Designing a nanobody against an SCP2 domain

The target was an SCP2 domain-containing protein from Actinomycetota, possibly one domain of a longer chain: MSKWLSQEWLDETRKMAEGQPDRPGASARMQYVVTGAPDGDIEYYWVLENGKILESQLGRLDDAEVTLTTGYDDAMKIQKGELDANAAFMQGKVKVTGNMAKVMSLLPITNSPEYKQLQAEISAITEF

The starting binder was a nanobody of 122 residues: QVQLAESGGGLVQAGGSLRLSCAASGRTDSNYLTGWFRQAPGKERDFVAGINVVSQITYYADSVKGRFTITRDNYKNTLYLQMDSLKPEDTAVYYCKGVMFSRGRGEPTDVWGQGTLVTVSS

Predicted complex (target, then binder):
Amino acid sequence: MSKWLSQEWLDETRKMAEGQPDRPGASARMQYVVTGAPDGDIEYYWVLENGKILESQLGRLDDAEVTLTTGYDDAMKIQKGELDANAAFMQGKVKVTGNMAKVMSLLPITNSPEYKQLQAEISAITEF
Amino acid sequence: QVQLAESGGGLVQAGGSLRLSCAASGRTDSNYLTGWFRQAPGKERDFVAGINVVSQITYYADSVKGRFTITRDNYKNTLYLQMDSLKPEDTAVYYCKGVMFSRGRGEPTDVWGQGTLVTVSS
């Protein structure tokens, strides 16, 4: 069990994601911002290359291509599987800025069975 | 430019059914997420159902699961909402929404239809 949004949690989820299939062209420098957490906003980032997470770190990525911003409570519901990420985006609960071509290339991944299974596995090891 | 036009609203008795349509015209090649919202008098616009245009995966508000079905005909660029087992609390103006992704940098753009009224009598 890893504390949600800790560096340990980021490291563990990156390791769990190593089993994902290769996805040629699914490469982006992704900034995540979780607003309104109990101790203030949490920033973390992924560096994706062909569907693999090369880096997963707390902090800011200077050259982020895509930024996703979500309130703490909504982000928790998404992580727990109580709110679908695409439905949240449709409702304006996830804000997306940056390179829209990169965003569009990544959307199919979030709907894949492999990704959905990974999300469930991550939720199971997460201490909220 | 994308324009959305809803149709199919009307008056129906509780327990009845209606099918709403939302026809999209103009440039639709960047519309990856689309869905239905509703606004009851004096209330904010609430999410009803959504669909990913590519994967056809659907999403529903808890209040309509099992009663409403969203589908999309990608060939006709038409979004549908089949509403079954209607209740008086389903009375609202129903709007379709498209989320448009630009080809450059920035933010996605929301496009809304004008709305169609659904009234469910007891």

The site was largely helical. On the target it included the hydrophobic side chains of F89, M90, M100, V103, M104 and L107, the polar D84, N86, Q91 and N111, and a stretch of strand and loop from V96 to G98. The starting nanobody met it with all three CDR loops and the framework residues F37 and F47. Residues are numbered sequentially along each chain, without an antibody numbering scheme.

Nothing was measured in the laboratory, and every structure and effect on binding here is a model's prediction. Each variant was made from the best design so far, the incumbent, and compared with it.

The first variant carried K97E in CDR3. The binder's lysine lay against target M90 and donated a hydrogen bond to its backbone. The calculation strongly disfavored the change, and no reliable complex emerged. Glutamate cannot normally donate that bond, and it would probably bring a negative charge close to a carbonyl oxygen. The starting design remained the incumbent.

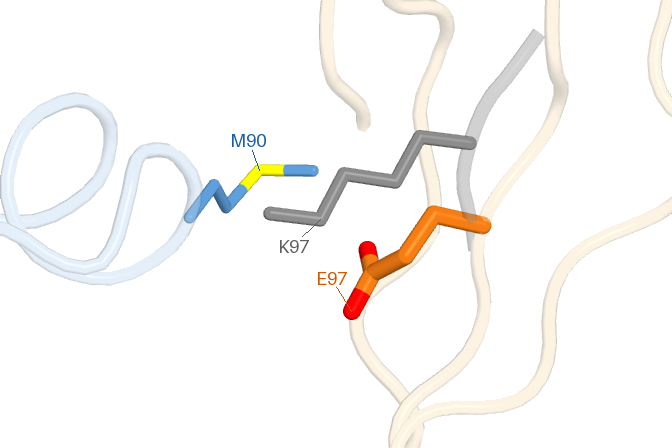
Binder mutation K97E beside target M90, with the old side chain in gray, the new one in orange and target residues in blue. Only one of the repeated predictions is pictured each time, with dashes for its possible hydrogen bonds; the text goes by what most predictions agree on, which may be fewer bonds.

S102T added a methyl group to a CDR3 serine that only grazed target M100. The modelled interaction was essentially unchanged. Threonine made the same marginal contact, suggesting that the extra carbon had little to pack against, and serine was retained.

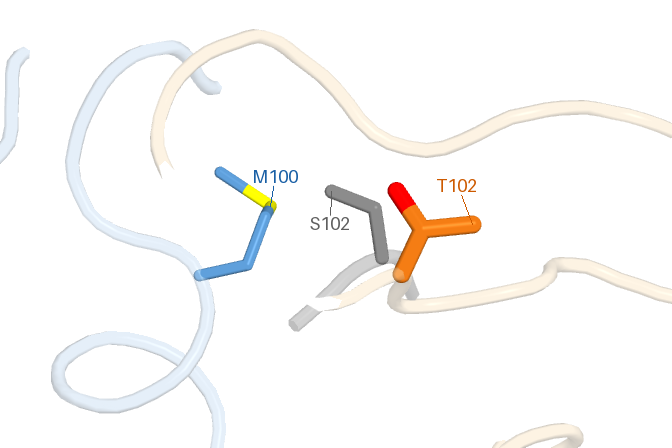
Binder mutation S102T near target M100.

In CDR1, Y32R replaced a tyrosine that rested on target M104 and L107. The predicted loss was large, and the model could not place the nanobody with confidence. A charged guanidinium group was plausibly a poor neighbor for these two hydrophobic side chains. The mutation was dropped.

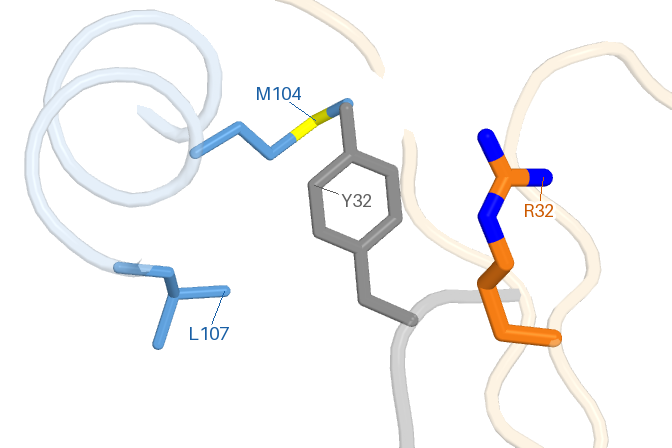
Binder mutation Y32R, overlaid on the earlier design's pose, with target M104 and L107.

G106D put a side chain on a CDR3 glycine whose backbone was hydrogen bonded to that of target G98. The modelled interface improved, and this variant became the incumbent. Aspartate preserved the backbone bond, while binder G104 lost its bond to target M100, and binder R105 and E107 drew back from target G98 and T97, respectively. These contacts did not explain the gain, although replacing glycine may have restricted the loop to a more suitable shape.

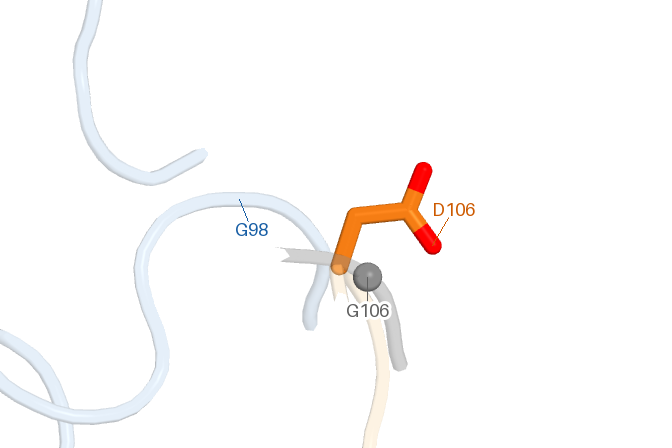
Binder mutation G106D beside target G98.

The next variant combined Y32I, L33M and I57V. In the incumbent, binder Y32 lay on target M104 and L107 and hydrogen bonded to N111, binder L33 touched target F89, and binder I57 touched target N111. The calculation favored the combination, and all three mutations were carried forward. I32 had no persistent target contact, V57 stayed against target N111, and M33 spread across target N86, F89 and M90. Binder V99 also reached target M90, while binder Y59 lost its hydrogen bond to target N86. The long, flexible methionine may have fitted this surface better, but no mutation could be credited alone. Tyrosine was evidently dispensable at position 32 in this setting, so the earlier result there probably owed more to arginine's arrival than to the ring's removal.

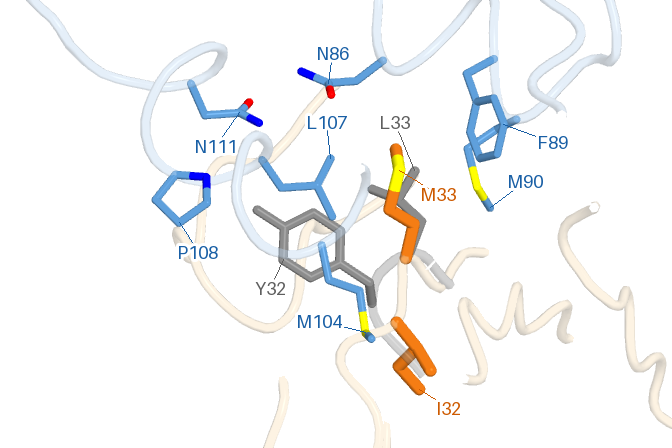
Binder mutations L33M and Y32I with target N86, F89, M90, M104, L107, P108 and N111.

F101Y added a hydroxyl to the CDR3 phenylalanine nestled among target F89, M100, V103 and M104. The modelled interaction became much weaker, so phenylalanine stayed. Of those partners, tyrosine kept only M100, and binder P108 also lost target F89. New contacts elsewhere, including a hydrogen bond from binder N52 to target N86, did not compensate. The hydrophobic pocket probably offered the hydroxyl neither room nor a bonding partner.

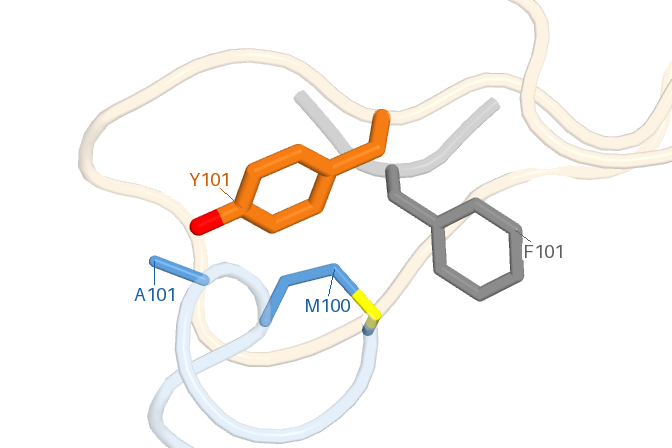
Binder mutation F101Y, with the old binder overlaid on the new pose, near target M100 and A101.

V57I, K97L and E107D were then introduced together. Binder V57 touched target N111, binder K97 bonded to the backbone of target M90, and binder E107 lightly brushed target V96, T97 and M100. The set was expected to hurt greatly and was discarded. With no dependable pose, the cause could only be inferred. K97L was the leading suspect, since leucine, like glutamate before it, lacks lysine's hydrogen bond donor, but the other mutations may have contributed.

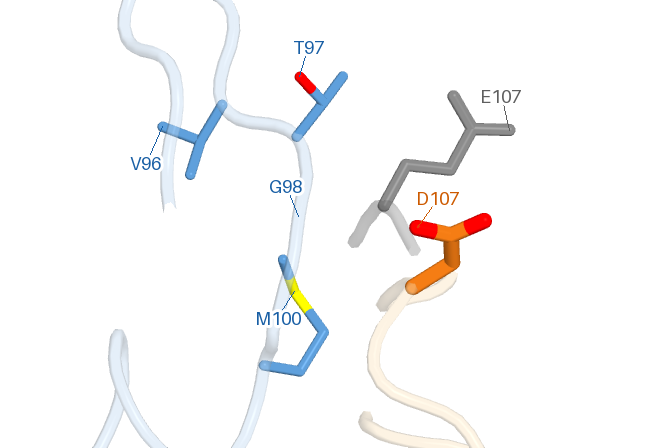
Binder mutation E107D, overlaid on the earlier design's pose, with target V96, T97, G98 and M100.

P108I replaced the binder's CDR3 proline, which sat against target F89 and M100. The modelled interface deteriorated sharply, and the incumbent stood. Isoleucine still reached both residues, but the pose shifted: binder V99 lost target F89, and binder F101 lost target F89 and V103. Proline's compact ring and constrained backbone may have been holding the loop so that its neighbors could pack.

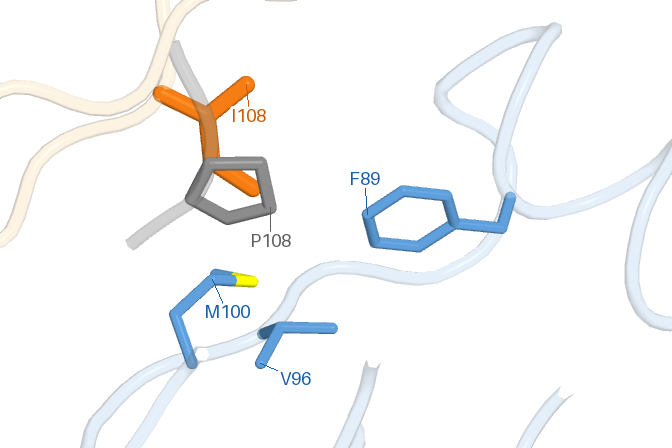
Binder mutation P108I with target F89, V96 and M100.

In CDR2, N52D turned an amide into a carboxylate at a position that made only glancing contact with target L107 and N111. The result was a predicted loss, and asparagine was kept. Yet D52 hydrogen bonded to target N111, as did binder S55 and Y59, and the latter also bonded to target N86. The cost of partly burying a charge may have outweighed these bonds, which shows why added hydrogen bonds need not mean a better design.

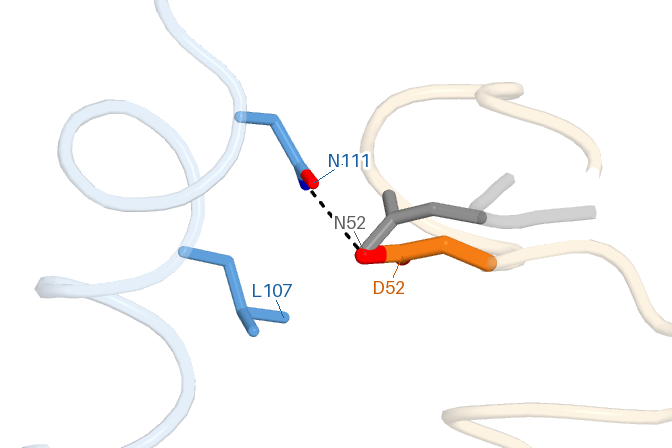
Binder mutation N52D near target L107 and N111.

P108V placed a smaller branched residue at the binder proline that contacted target F89 and M100. The calculation disfavored it heavily, and it was not adopted. The pose moved again, valine kept only target M100, and binder F101 came away from target F89, V103 and M104. Since isoleucine and valine both unseated F101, the position seemed to need proline's geometry more than hydrophobic bulk.

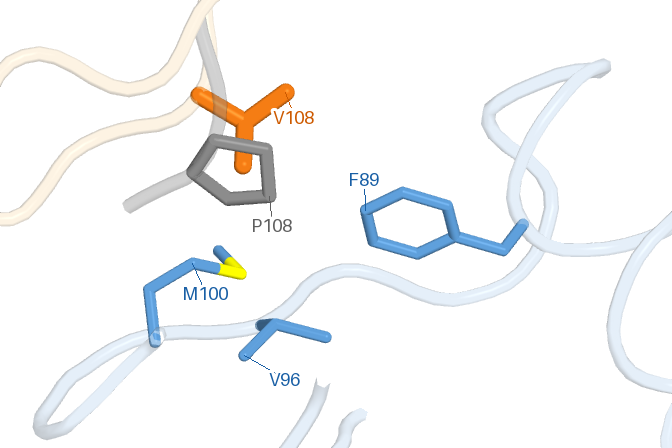
Binder mutation P108V with target F89, V96 and M100.

V99P introduced proline at a CDR3 valine that lay against target F89 and M90. A large predicted loss followed, leaving the incumbent in place. The model found no convincing pose. Proline removes a backbone NH and restricts the chain, so it may have distorted the base of the loop between binder K97 and F101.

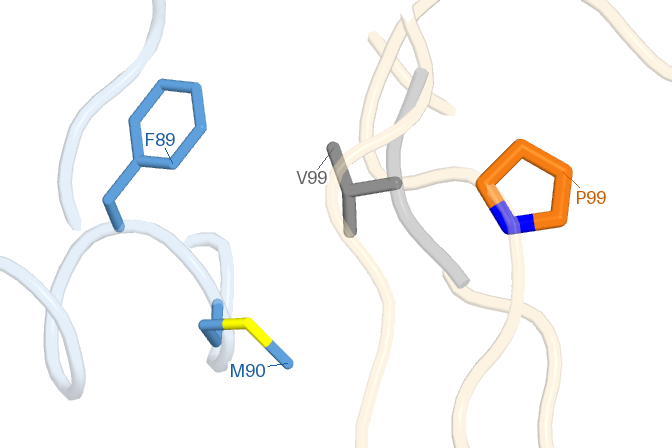
Binder mutation V99P beside target F89 and M90.

F101V shortened the binder side chain that spanned target F89, M100, V103 and M104. The modelled interaction weakened, though less severely than with tyrosine, and the variant was set aside. Valine touched only target M100, while binder I32 picked up target F89 and binder K97 settled against target M90. The pocket appeared to want a group both large and nonpolar, and valine and tyrosine each met only part of that requirement.

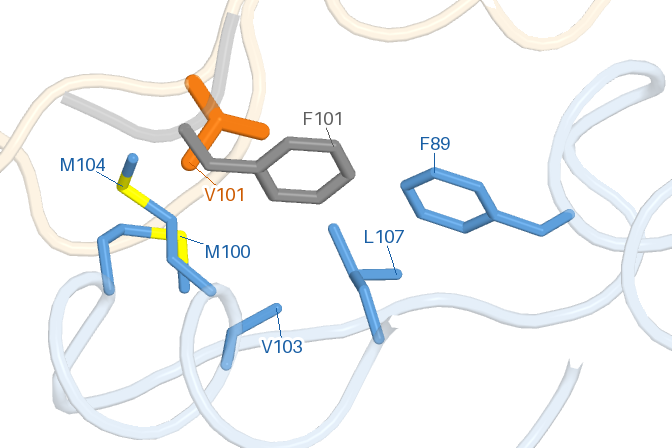
Binder mutation F101V with target F89, M100, V103, M104 and L107.

V54D placed a charge in CDR2, where the valine had only a slight contact with the target's own P108. This gave a predicted gain, and the variant became the incumbent. Aspartate made no lasting contact with the target, so the contacts offered no explanation. A polar residue may simply have suited this apparently exposed position.

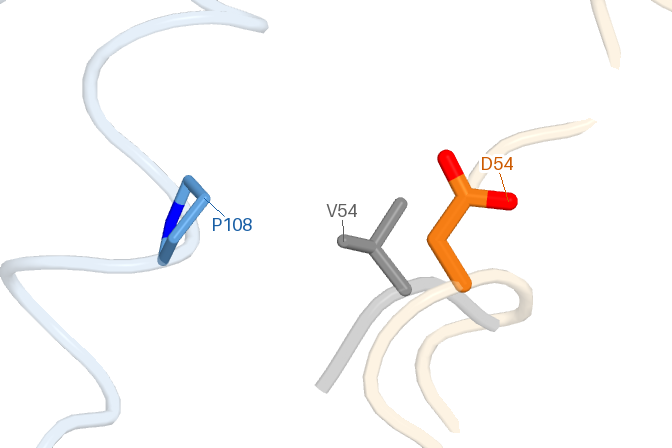
Binder mutation V54D near target P108.

Another variant joined M33L, N52K and E107S. Binder M33 covered target N86, F89 and M90, binder N52 now hydrogen bonded to target N86, and binder E107 skimmed target V96, T97 and M100. The modelled interface deteriorated greatly, and none of the three was kept. L33 held target F89 and M90 but lost N86, S107 remained peripheral, and binder D106 no longer packed against target G98. K52 bonded to target T110, N111 and the backbone of L107, but only lay against N86. As with D52, a charged residue made new bonds in a disfavored design, although here its effect could not be separated from the others.

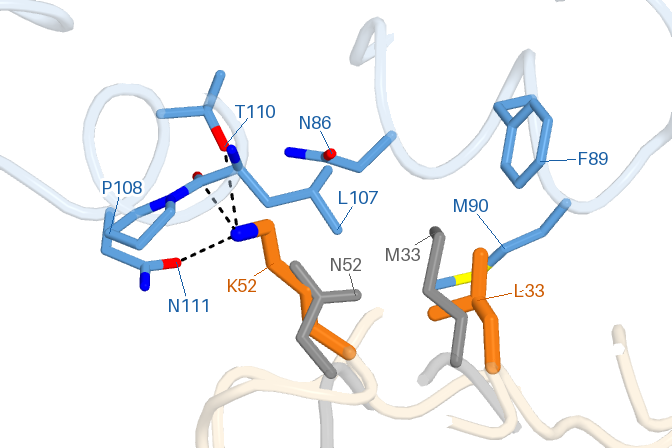
Binder mutations N52K and M33L with target N86, F89, M90, L107, P108, T110 and N111.

Y59W, F101I and P108R were also tried as a group. Binder Y59 lay across target D84, N86, A87 and M90, binder F101 filled its hydrophobic pocket, and binder P108 rested on target F89 and M100. The calculation strongly disfavored this variant, and the incumbent was retained. W59 lost target M90, I101 reached only target M100, and R108 exchanged proline's packing for hydrogen bonds to the backbone of target F89 and M90. The backbone bond between binder D106 and target G98 also disappeared. Earlier single mutations made positions 101 and 108 likely contributors, while the effect of tryptophan remained unresolved.

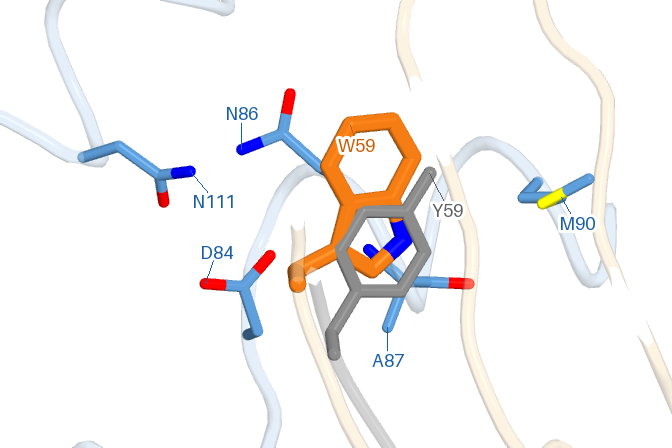
Binder mutation Y59W with target D84, N86, A87, M90 and N111.

The best design overall carried Y32I, L33M, V54D, I57V and G106D. It had a confidently modelled interface and was strongly favored over the start by the calculation. Its sequence was: QVQLAESGGGLVQAGGSLRLSCAASGRTDSNIMTGWFRQAPGKERDFVAGINVDSQVTYYADSVKGRFTITRDNYKNTLYLQMDSLKPEDTAVYYCKGVMFSRGRDEPTDVWGQGTLVTVSS

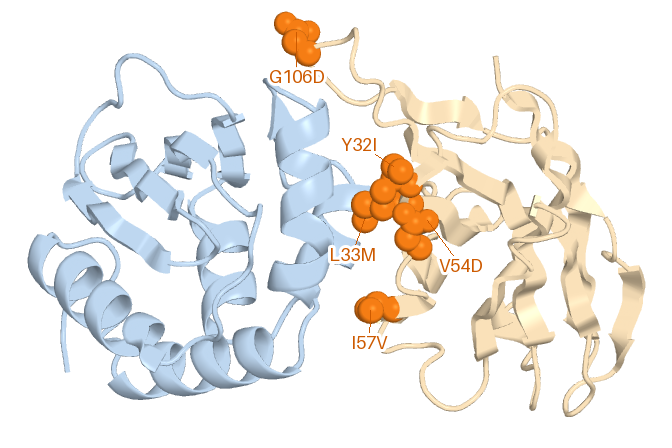
The final complex, with the target in pale blue, the binder in pale orange and side chains that differ from the start as orange spheres.

The predictions favored a binder that covered the target's hydrophobic patch with well-fitted nonpolar side chains. The binder's CDR3 supplied phenylalanine at 101 for target F89, M100, V103 and M104, valine at 99 for target F89, and proline at 108 for target F89 and M100. Lysine at 97 donated a bond to the backbone of target M90, and aspartate at 106 paired its backbone with target G98. Binder M33, F37, F47 and Y59 surrounded target M90, although the two framework residues were never varied and methionine was favored only within a combination.

At the rim, the predictions favored neutral asparagine at binder position 52, facing target N86, and aspartate at 54, with little preference between serine and threonine at 102. They argued against arginine at 32, a charge at 52, removing the donor at 97, proline at 99, a smaller or hydroxylated side chain at 101, and replacing the proline at 108. Extra hydrogen bonds did not make up for disturbed packing around target F89.